Engineer: The target is a phosphoglycerate mutase from Pseudomonadota, possibly one domain of it: MTQTHIILVRHGEAASLWSEHHDPGLSADGIAQADRVSKTFGGKFLSYKLCSSPKSRAIETMKPIALEQAKEFIIQDIFSEIPSHDIQSEHKQEWLQNIFQLPLEELPESVKVWRQDLIQWLESCADNAIITTHFMVINALVSYLTKQNTIAYFYPGYASRTEIWLKGGSLIKLKLGDDKKTVINL

The starting binder is a nanobody: QVQLVESGGGLVQAGGSLTLSCVASGRTRIVFMMGWFRQAPGKEREFVAAIDRVHDTTNYADSVKGRFTISRDDAKNTVYLQMNSLKPEETAVYYCAASTDYGPVDEPENYDYWGQGTQVTVSS

A model of the two together, with the target as the first chain:
Amino acid sequence: MTQTHIILVRHGEAASLWSEHHDPGLSADGIAQADRVSKTFGGKFLSYKLCSSPKSRAIETMKPIALEQAKEFIIQDIFSEIPSHDIQSEHKQEWLQNIFQLPLEELPESVKVWRQDLIQWLESCADNAIITTHFMVINALVSYLTKQNTIAYFYPGYASRTEIWLKGGSLIKLKLGDDKKTVINL
Amino acid sequence: QVQLVESGGGLVQAGGSLTLSCVASGRTRIVFMMGWFRQAPGKEREFVAAIDRVHDTTNYADSVKGRFTISRDDAKNTVYLQMNSLKPEETAVYYCAASTDYGPVDEPENYDYWGQGTQVTVSS
């Protein structure tokens, strides 16, 4: 059976809080974070598919990675952060803290659908990939693979690399990214 | 982030039994593997037994299969090693190990966190 290696890169630090800007790009620190992680992808990753969430902060994190690889990348909606568009901006962080506490079966229906779509993507994935994405996407996938009963599980830092190895759809290796508290952009 | 404290070691006669305990504290919900290793004087640290939370499996070194049992109590964040029919050559310091990464359970380099060890001495 072919082994699949998936590298989930959390976007670098955003330039402003989501409550102040609809789709902020990277801060100066975020740009530096993206540049540093891009240098960790040497020639052995040239065959990897490059994918990004459609958010500016994820795209801007992918750009130096794609430049290092001399390749284009694909934007895919499936890597978008946990759906929160129905939540007022000033309530999003409180709402997210409640989501962290819920058992999987008690998640809002929109979150359950989003999570199930990610799981189906993971189960059908056959390509080695580097993906710039978000805090809750990484958590949802890791939580699923490790059979946790909640959706949030650890704190992947800005531009951290979380690495998943699958063989025949089964998890054979997992390396968590840096576990560091940050602002979570919704 | 994870701290491990072993207990239950001591002196026992050959053929006897001991139960080792390992209590984990800290960020224990992100621990995917826990296991026991041992190191006899002048020897390398060797694998004894492990629990894998991802596939819910237990693994044992061939030398202890059928005599040792690893188990866990998630409510207490504790892993146990029941050691029966102990042999003098099993005299060693027994170490609890844990990992927040996932991989082959029988390789000590895959474990990030280690206890200080508990001495087991099996007399003839």
């Amino acid at each position: 059976m072919t082994q699949t290696h998936i590298i989930l890169v959390r976007h670098g630090e955003a330039a402003s809080l989501w409550s102040e800007h609809h789709d902020p790009g990277l801060s100066a620190d975020g740009i530096a974070q993206a540049d540093r992680v891009s240098k960790t992808f040497g020639g052995k990753f040239l065959s990897y598919k490059l994918c990004s969430s459609p958010k500016s902060r994820a795209i801007e994190t992918m750009k130096p990675i794609a430049l290092e690889q001399a390749k284009e990348f694909i934007i895919q909606d499936i890597f978008s952060e946990i759906p929160s568009h129905d939540i007022q901006s000033e309530h999003k962080q409180e709402w997210l803290q409640n989501i962290f506490q819920l058992p999987l079966e008690e998640l809002p229906e929109s979150v359950k659908v989003w999570r199930q779509d990610l799981i189906q993507w993971l189960e059908s994935c056959a390509d080695n990939a580097i993906i710039t994405t978000h805090f809750m996407v990484i958590n949802a996938l890791v939580s699923y693979l490790t059979k946790q009963n909640t959706i949030a599980y650890f704190y992947p830092g800005y531009a951290s690399r979380t690495e998943i190895w699958l063989k025949g759809g089964s998890l054979i290796k997992l390396k968590l990214g840096d576990d560091k508290k940050t602002v979570i952009n919704l | 982030q994870v701290q491990l404290v072993e207990s239950g070691g001591g002196l026992v006669q050959a053929g006897g039994s001991l139960t080792l305990s390992c209590v984990a504290s800290g960020r224990t919900r992100i621990v995917f593997m826990m296991g026991w290793f041992r190191q006899a004087p002048g020897k390398e640290r060797e694998f004894v037994a492990a629990i894998d939370r991802v596939h819910d499996t237990t693994n044992y070194a061939d030398s202890v299969k059928g005599r040792f049992t690893i188990s866990r109590d998630d409510a207490k964040n504790t892993v146990y090693l029941q050691m029966n029919s102990l042999k003098p050559e099993e005299t060693a310091v027994y170490y609890c190990a844990a990992s927040t990464d996932y991989g082959p359970v029988d390789e000590p380099e895959n474990y990030d966190y280690w206890g200080q060890g508990t001495q087991v001495t099996v007399s003839s």

How does it sit?

Analyst: All three CDR loops take part, numbered here sequentially along the chain. In CDR1, R27 forms a salt bridge with target D179, R29 hydrogen-bonds to target T150, I30 rests on target Y153, and F32 lies against target T146, Y153, L174 and L176. In CDR2, V54 touches target T146 and L171 and hydrogen-bonds through its backbone to target K147, while H55 bonds to the backbone of target L171.

In CDR3, D101 lies against target K175 and hydrogen-bonds to the backbone of target L176. Y102 covers the target strand from L171 to L174, pairing backbone to backbone with L174. These structures and all the effects we discuss come from comparing predictions, not from measurements.

Engineer: Each trial edits the best design so far, the parent. What does Y102V do?

Analyst: Computed binding stays about level, so the parent stands. Valine keeps the backbone bond and touches target L171 and L174, but not I172 or K173, and binder V54 loses target L171. Valine's liking for strand conformations may offset its shorter reach.

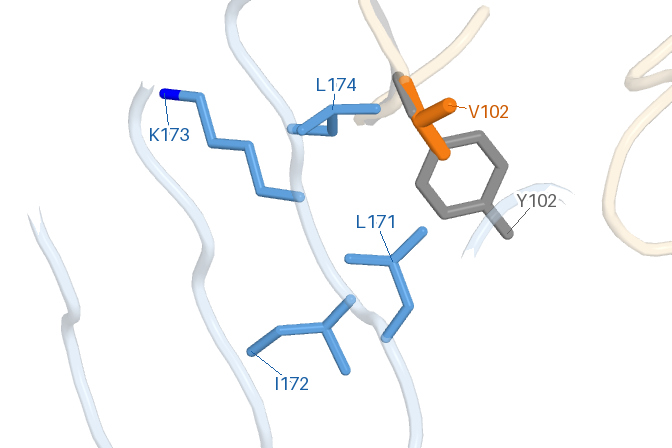
Y102V beside target L171 to L174, with the old side chain gray, the new one orange and target residues blue. Only one of the repeated predictions is pictured each time, with dashes for its possible hydrogen bonds; the text counts only contacts that most of the models share.

Engineer: And Y102F at the same position?

Analyst: It comes out ahead in the prediction and becomes the parent. The ring still covers target L171, I172 and K173, and the backbone bond to L174 survives, though packing on that residue goes. Perhaps this largely hydrophobic stretch suits a ring without a hydroxyl.

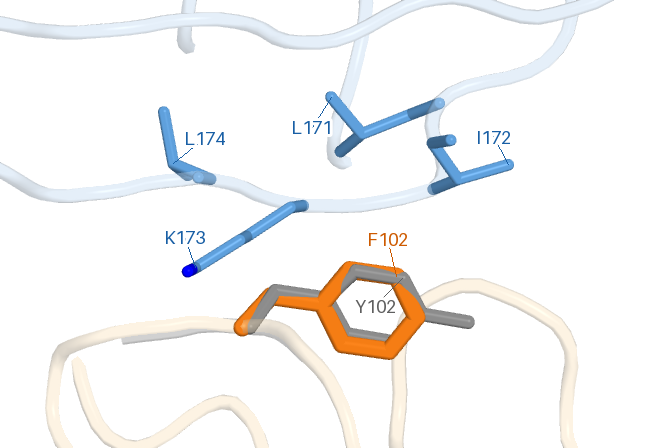
Y102F beside target L171, I172, K173 and L174.

Engineer: What about R29I in CDR1?

Analyst: That design is far less likely to bind, by the model, and is dropped. In the parent, R29 hydrogen-bonds to the backbone of target A152 and leans on Y153. An isoleucine side chain cannot make that bond, but the variant has no reliable placement from which to read contacts.

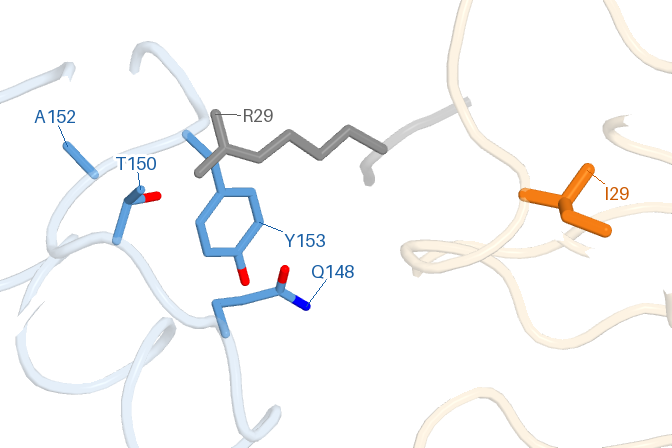
R29I laid onto the parent's pose, near target Q148, T150, A152 and Y153.

Engineer: How does R29F fare?

Analyst: It comes out about even, and arginine stays. Phenylalanine makes no lasting target contact, and binder R27 loses its packing on target Y155. So the arginine's contacts look dispensable, and isoleucine's trouble may instead be its branching next to the backbone.

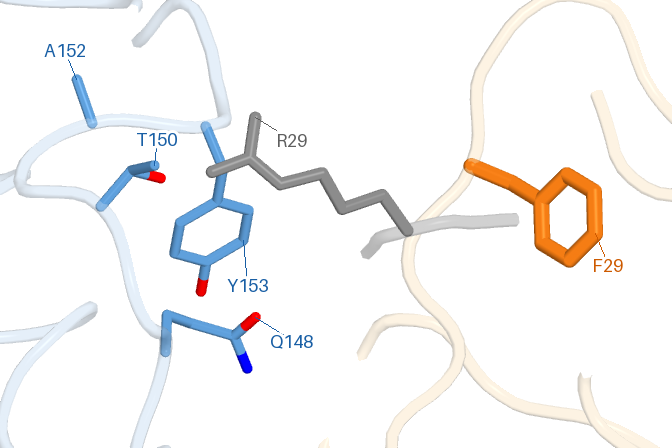
R29F near target Q148, T150, A152 and Y153.

Engineer: What happens with T100I in CDR3?

Analyst: Computed binding goes down sharply, so the parent is kept. Threonine only grazes target L176, and the variant finds no dependable pose. So slight a contact does not explain so large a loss.

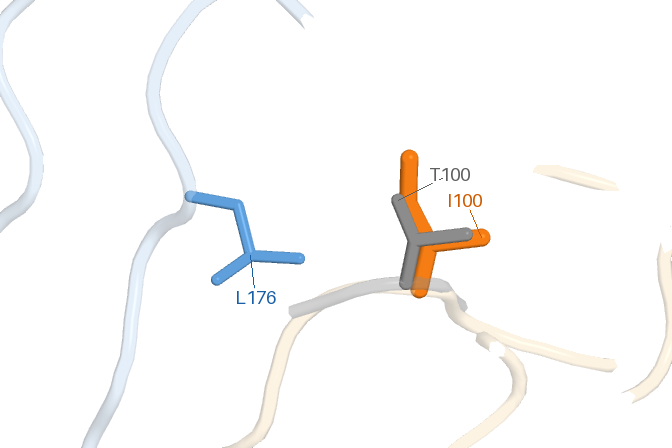
T100I beside target L176.

Engineer: And next door, D101V?

Analyst: It falls far behind in the prediction and is discarded. Aspartate lies against target K175 and hydrogen-bonds to the backbone of L176. The variant's placement is uncertain, but valine offers neither a polar group nor a negative charge beside the lysine, which may be the cost.

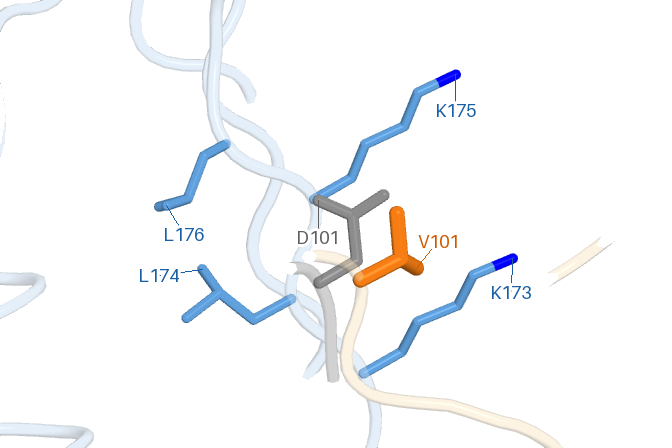
D101V beside target K173, L174, K175 and L176.

Engineer: What does V54W do in CDR2?

Analyst: The modelled interface deteriorates badly, and valine stays. It fits against target L171 while its backbone bonds to target K147. With tryptophan the model cannot settle on a pose, plausibly because the double ring is too bulky for that space.

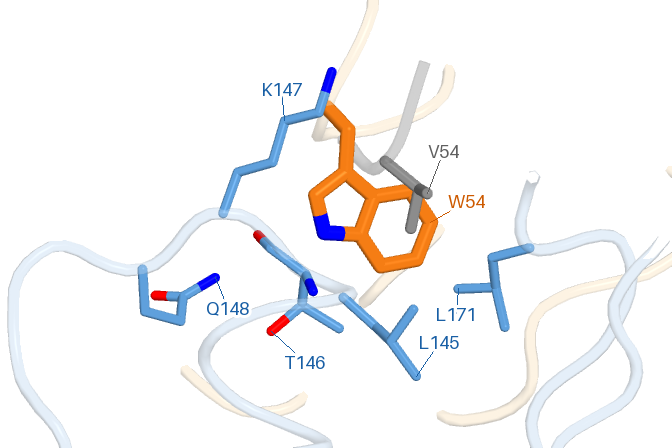
V54W among target L145, T146, K147, Q148 and L171.

Engineer: Back in CDR3, what about D101S?

Analyst: Computed binding goes down, though less than with valine, and aspartate is retained. Serine still touches target K175 but loses the bond to the L176 backbone. Binder I30 gains contact with target L176, which does not make up for it. Serine is polar, but probably too short.

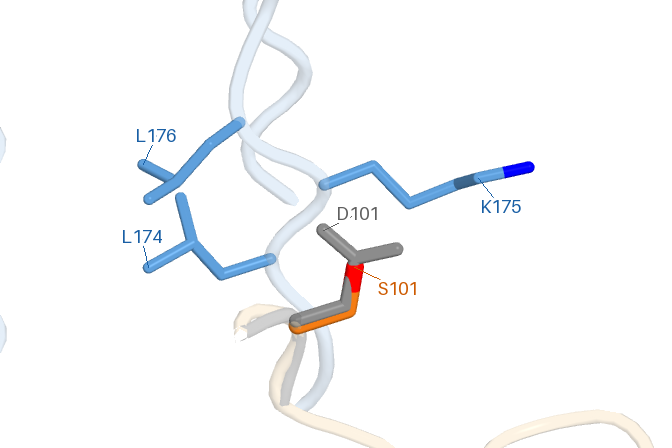
D101S beside target L174, K175 and L176.

Engineer: How does F102M compare with the parent?

Analyst: It is much less likely to bind, by the model, and is set aside. Phenylalanine spreads a flat face over target L171 to K173, whereas the methionine variant has no trustworthy pose. A flexible chain may support the strand pairing less well.

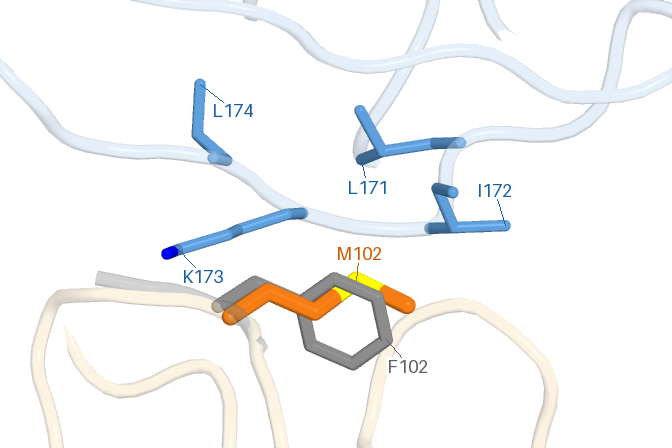
F102M beside target L171, I172, K173 and L174.

Engineer: And G103P, one residue along?

Analyst: That comes out far behind in the prediction, so glycine remains. It only brushes target I172 and K173, and the variant cannot be placed with confidence. Proline restricts the backbone, so it may forbid a shape that CDR3 needs.

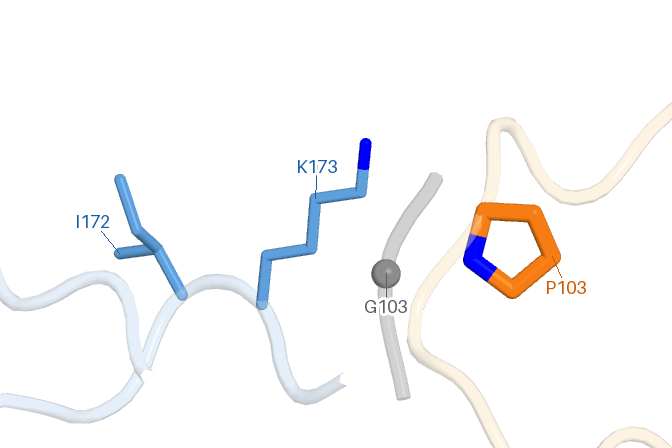
G103P near target I172 and K173.

Engineer: What comes of D101R?

Analyst: Computed binding drops steeply, and the parent is unchanged. No clear pose replaces aspartate's contacts with target K175 and L176. A long, positive side chain beside the lysine is probably unfavorable, and all three substitutions here point to a need for the carboxylate.

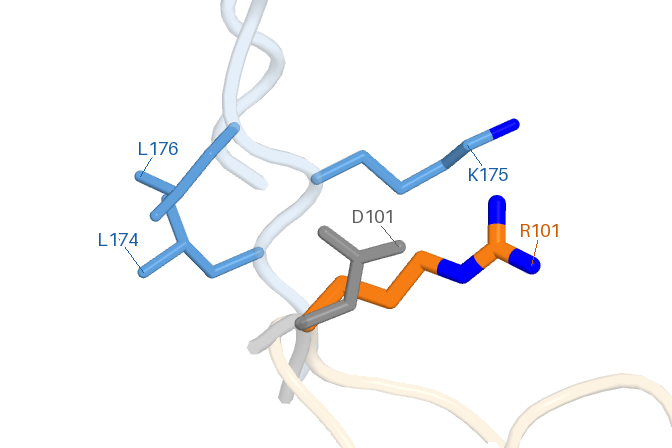
D101R laid onto the parent's pose, beside target L174, K175 and L176.

Engineer: What about F32L in CDR1?

Analyst: The modelled interface improves, and F32L joins Y102F in the parent. Phenylalanine touches target T146, Y153, L174 and L176, while leucine keeps only T146, and binder R27 comes off target Y155. The contacts do not explain the gain, though a smaller side chain might let the loops settle more easily.

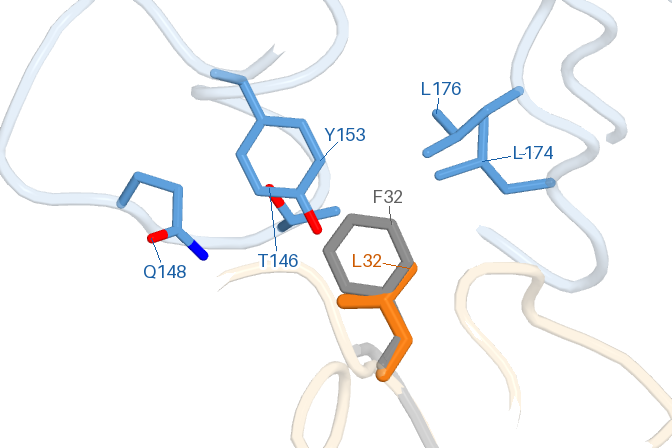
F32L among target T146, Q148, Y153, L174 and L176.

Engineer: What does F102M do on this parent?

Analyst: It comes out behind in the prediction, less severely than before, and is not kept. Methionine holds target L171, I172 and the backbone bond to L174, but loses K173. Binder R29, L32 and V54 gain contacts with target T150, L174 and T146 respectively, without compensating. The size of a penalty evidently depends on the surrounding design.

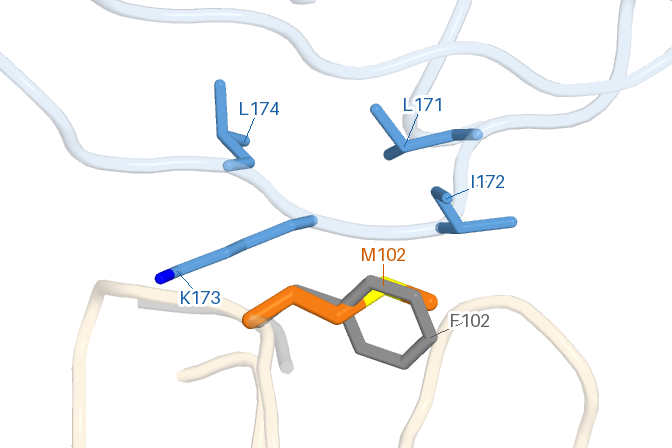
F102M against the target residues L171 to L174.

Engineer: How about T100Y in CDR3?

Analyst: Computed binding goes up, and the edit is carried forward. Tyrosine, like threonine, hardly reaches target L176, so the contacts offer no explanation. Given the isoleucine result, this position may act through loop shape, and added hydrophobicity alone does not seem to help.

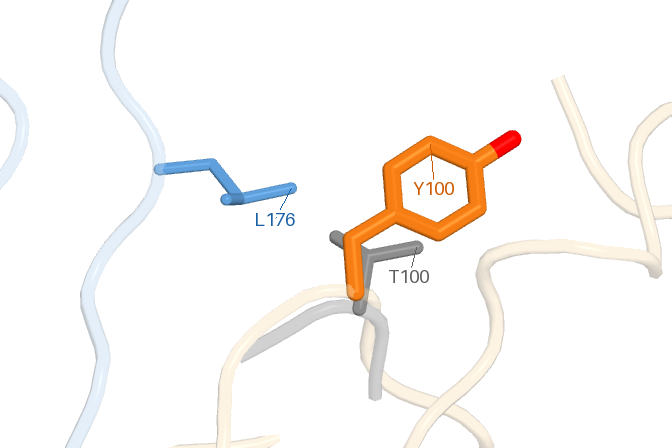
T100Y beside target L176.

Engineer: And I30R in CDR1?

Analyst: The design is less likely to bind, by the model, so isoleucine stays. Isoleucine rests on target Y153 and bonds to it through its own backbone. Arginine also touches Y153, bonds to that residue's backbone, reaches target F154 and forms a salt bridge with target D179. Burying a charge may cost more than those contacts return, especially as binder R27 already pairs with that aspartate.

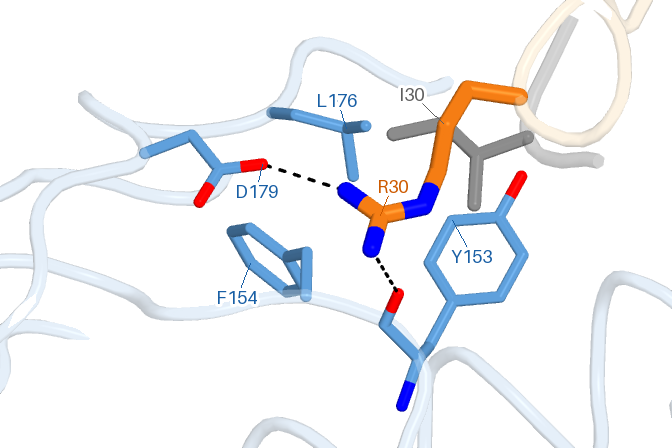
I30R among target Y153, F154, L176 and D179.

Engineer: What happens with F102W?

Analyst: The modelled interface deteriorates, and the edit is dropped. Tryptophan makes the same contacts as phenylalanine, but binder V54 and H55 both lose hold of target L171. Binder R27 gains target Y155, and R29 a bond to the backbone of target A152. The larger ring may nudge CDR2 away.

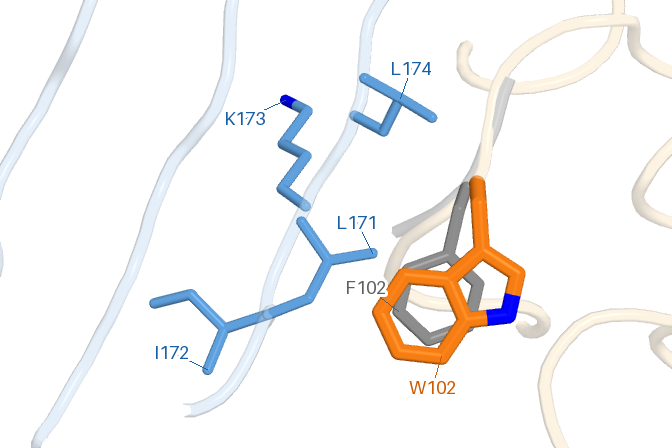
F102W beside target L171, I172, K173 and L174.

Engineer: And F102I?

Analyst: Computed binding goes down, leaving phenylalanine in place. Isoleucine keeps the backbone bond and touches target L174, but gives up L171 to K173. Binder V54 shifts from target L171 to T146, and binder R29 gains target Y153. Reduced coverage of the strand is a likely cause.

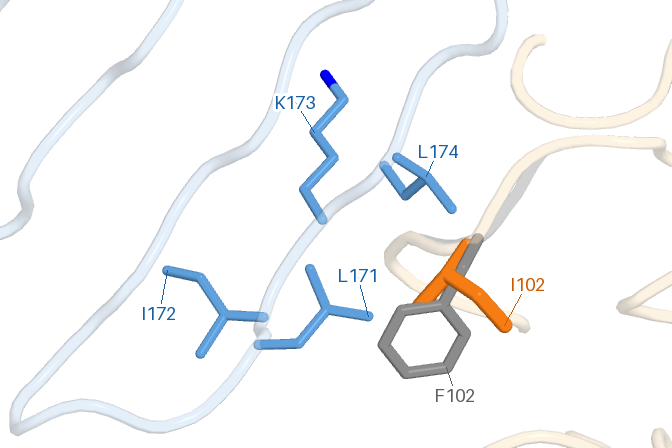
F102I beside target L171, I172, K173 and L174.

Engineer: What does H55Y do in CDR2?

Analyst: It comes out ahead in the prediction and is adopted. Tyrosine preserves histidine's hydrogen bond to the backbone of target L171 and adds packing against target K147, although binder V54 loses its bond to that lysine. Binder R27 gains target Y155, and R29 gains bonds to target T150 and the A152 backbone. A ring along the lysine's hydrocarbon stem may help, as may those CDR1 contacts.

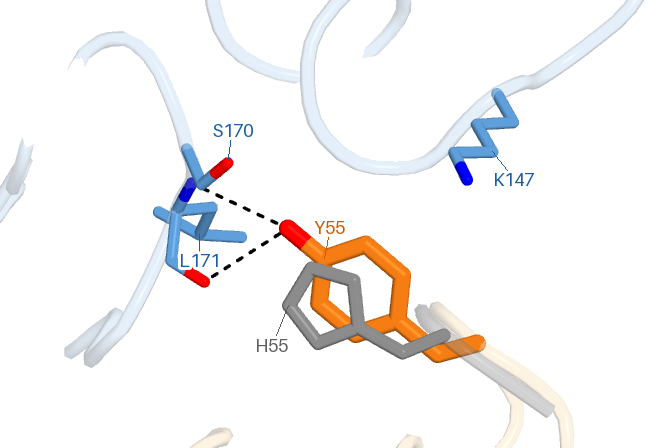
H55Y beside target K147, S170 and L171.

Engineer: Where does that leave the design?

Analyst: The overall best carries F32L/H55Y/T100Y/Y102F. By the model it is far more likely to bind than the start, and its interface is predicted with confidence. Its sequence is: QVQLVESGGGLVQAGGSLTLSCVASGRTRIVLMMGWFRQAPGKEREFVAAIDRVYDTTNYADSVKGRFTISRDDAKNTVYLQMNSLKPEETAVYYCAASYDFGPVDEPENYDYWGQGTQVTVSS

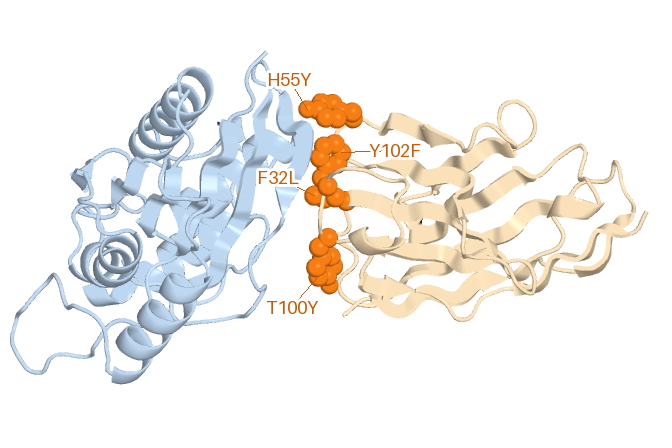
The final complex, with the target pale blue, the binder pale orange and the side chains that differ from the start as orange spheres.

Engineer: So what does this target want from a binder?

Analyst: The predictions favor a CDR3 that pairs with the target strand at L174. Binder position 102 does best with phenylalanine over target L171 to K173, and position 101 with aspartate, beside target K175 and bonded to the L176 backbone. In CDR2 they favor a compact valine at 54 against target L171, and tyrosine at 55 spanning target K147 and L171.

In CDR1 they favor isoleucine at 30 on target Y153 and leucine at 32 on target T146. Binder R27 supplies a salt bridge to target D179, though no edit tests it, and position 29 accepts arginine or phenylalanine. Tyrosine at 100 and glycine at 103 are preferred despite minimal contact.

The predictions argue against replacing the binder's aspartate at 101, and against tryptophan at 54, arginine at 30, isoleucine at 29 or 100, proline at 103, and methionine, isoleucine or tryptophan at 102. On this surface, fit appears to matter more than simply adding contacts.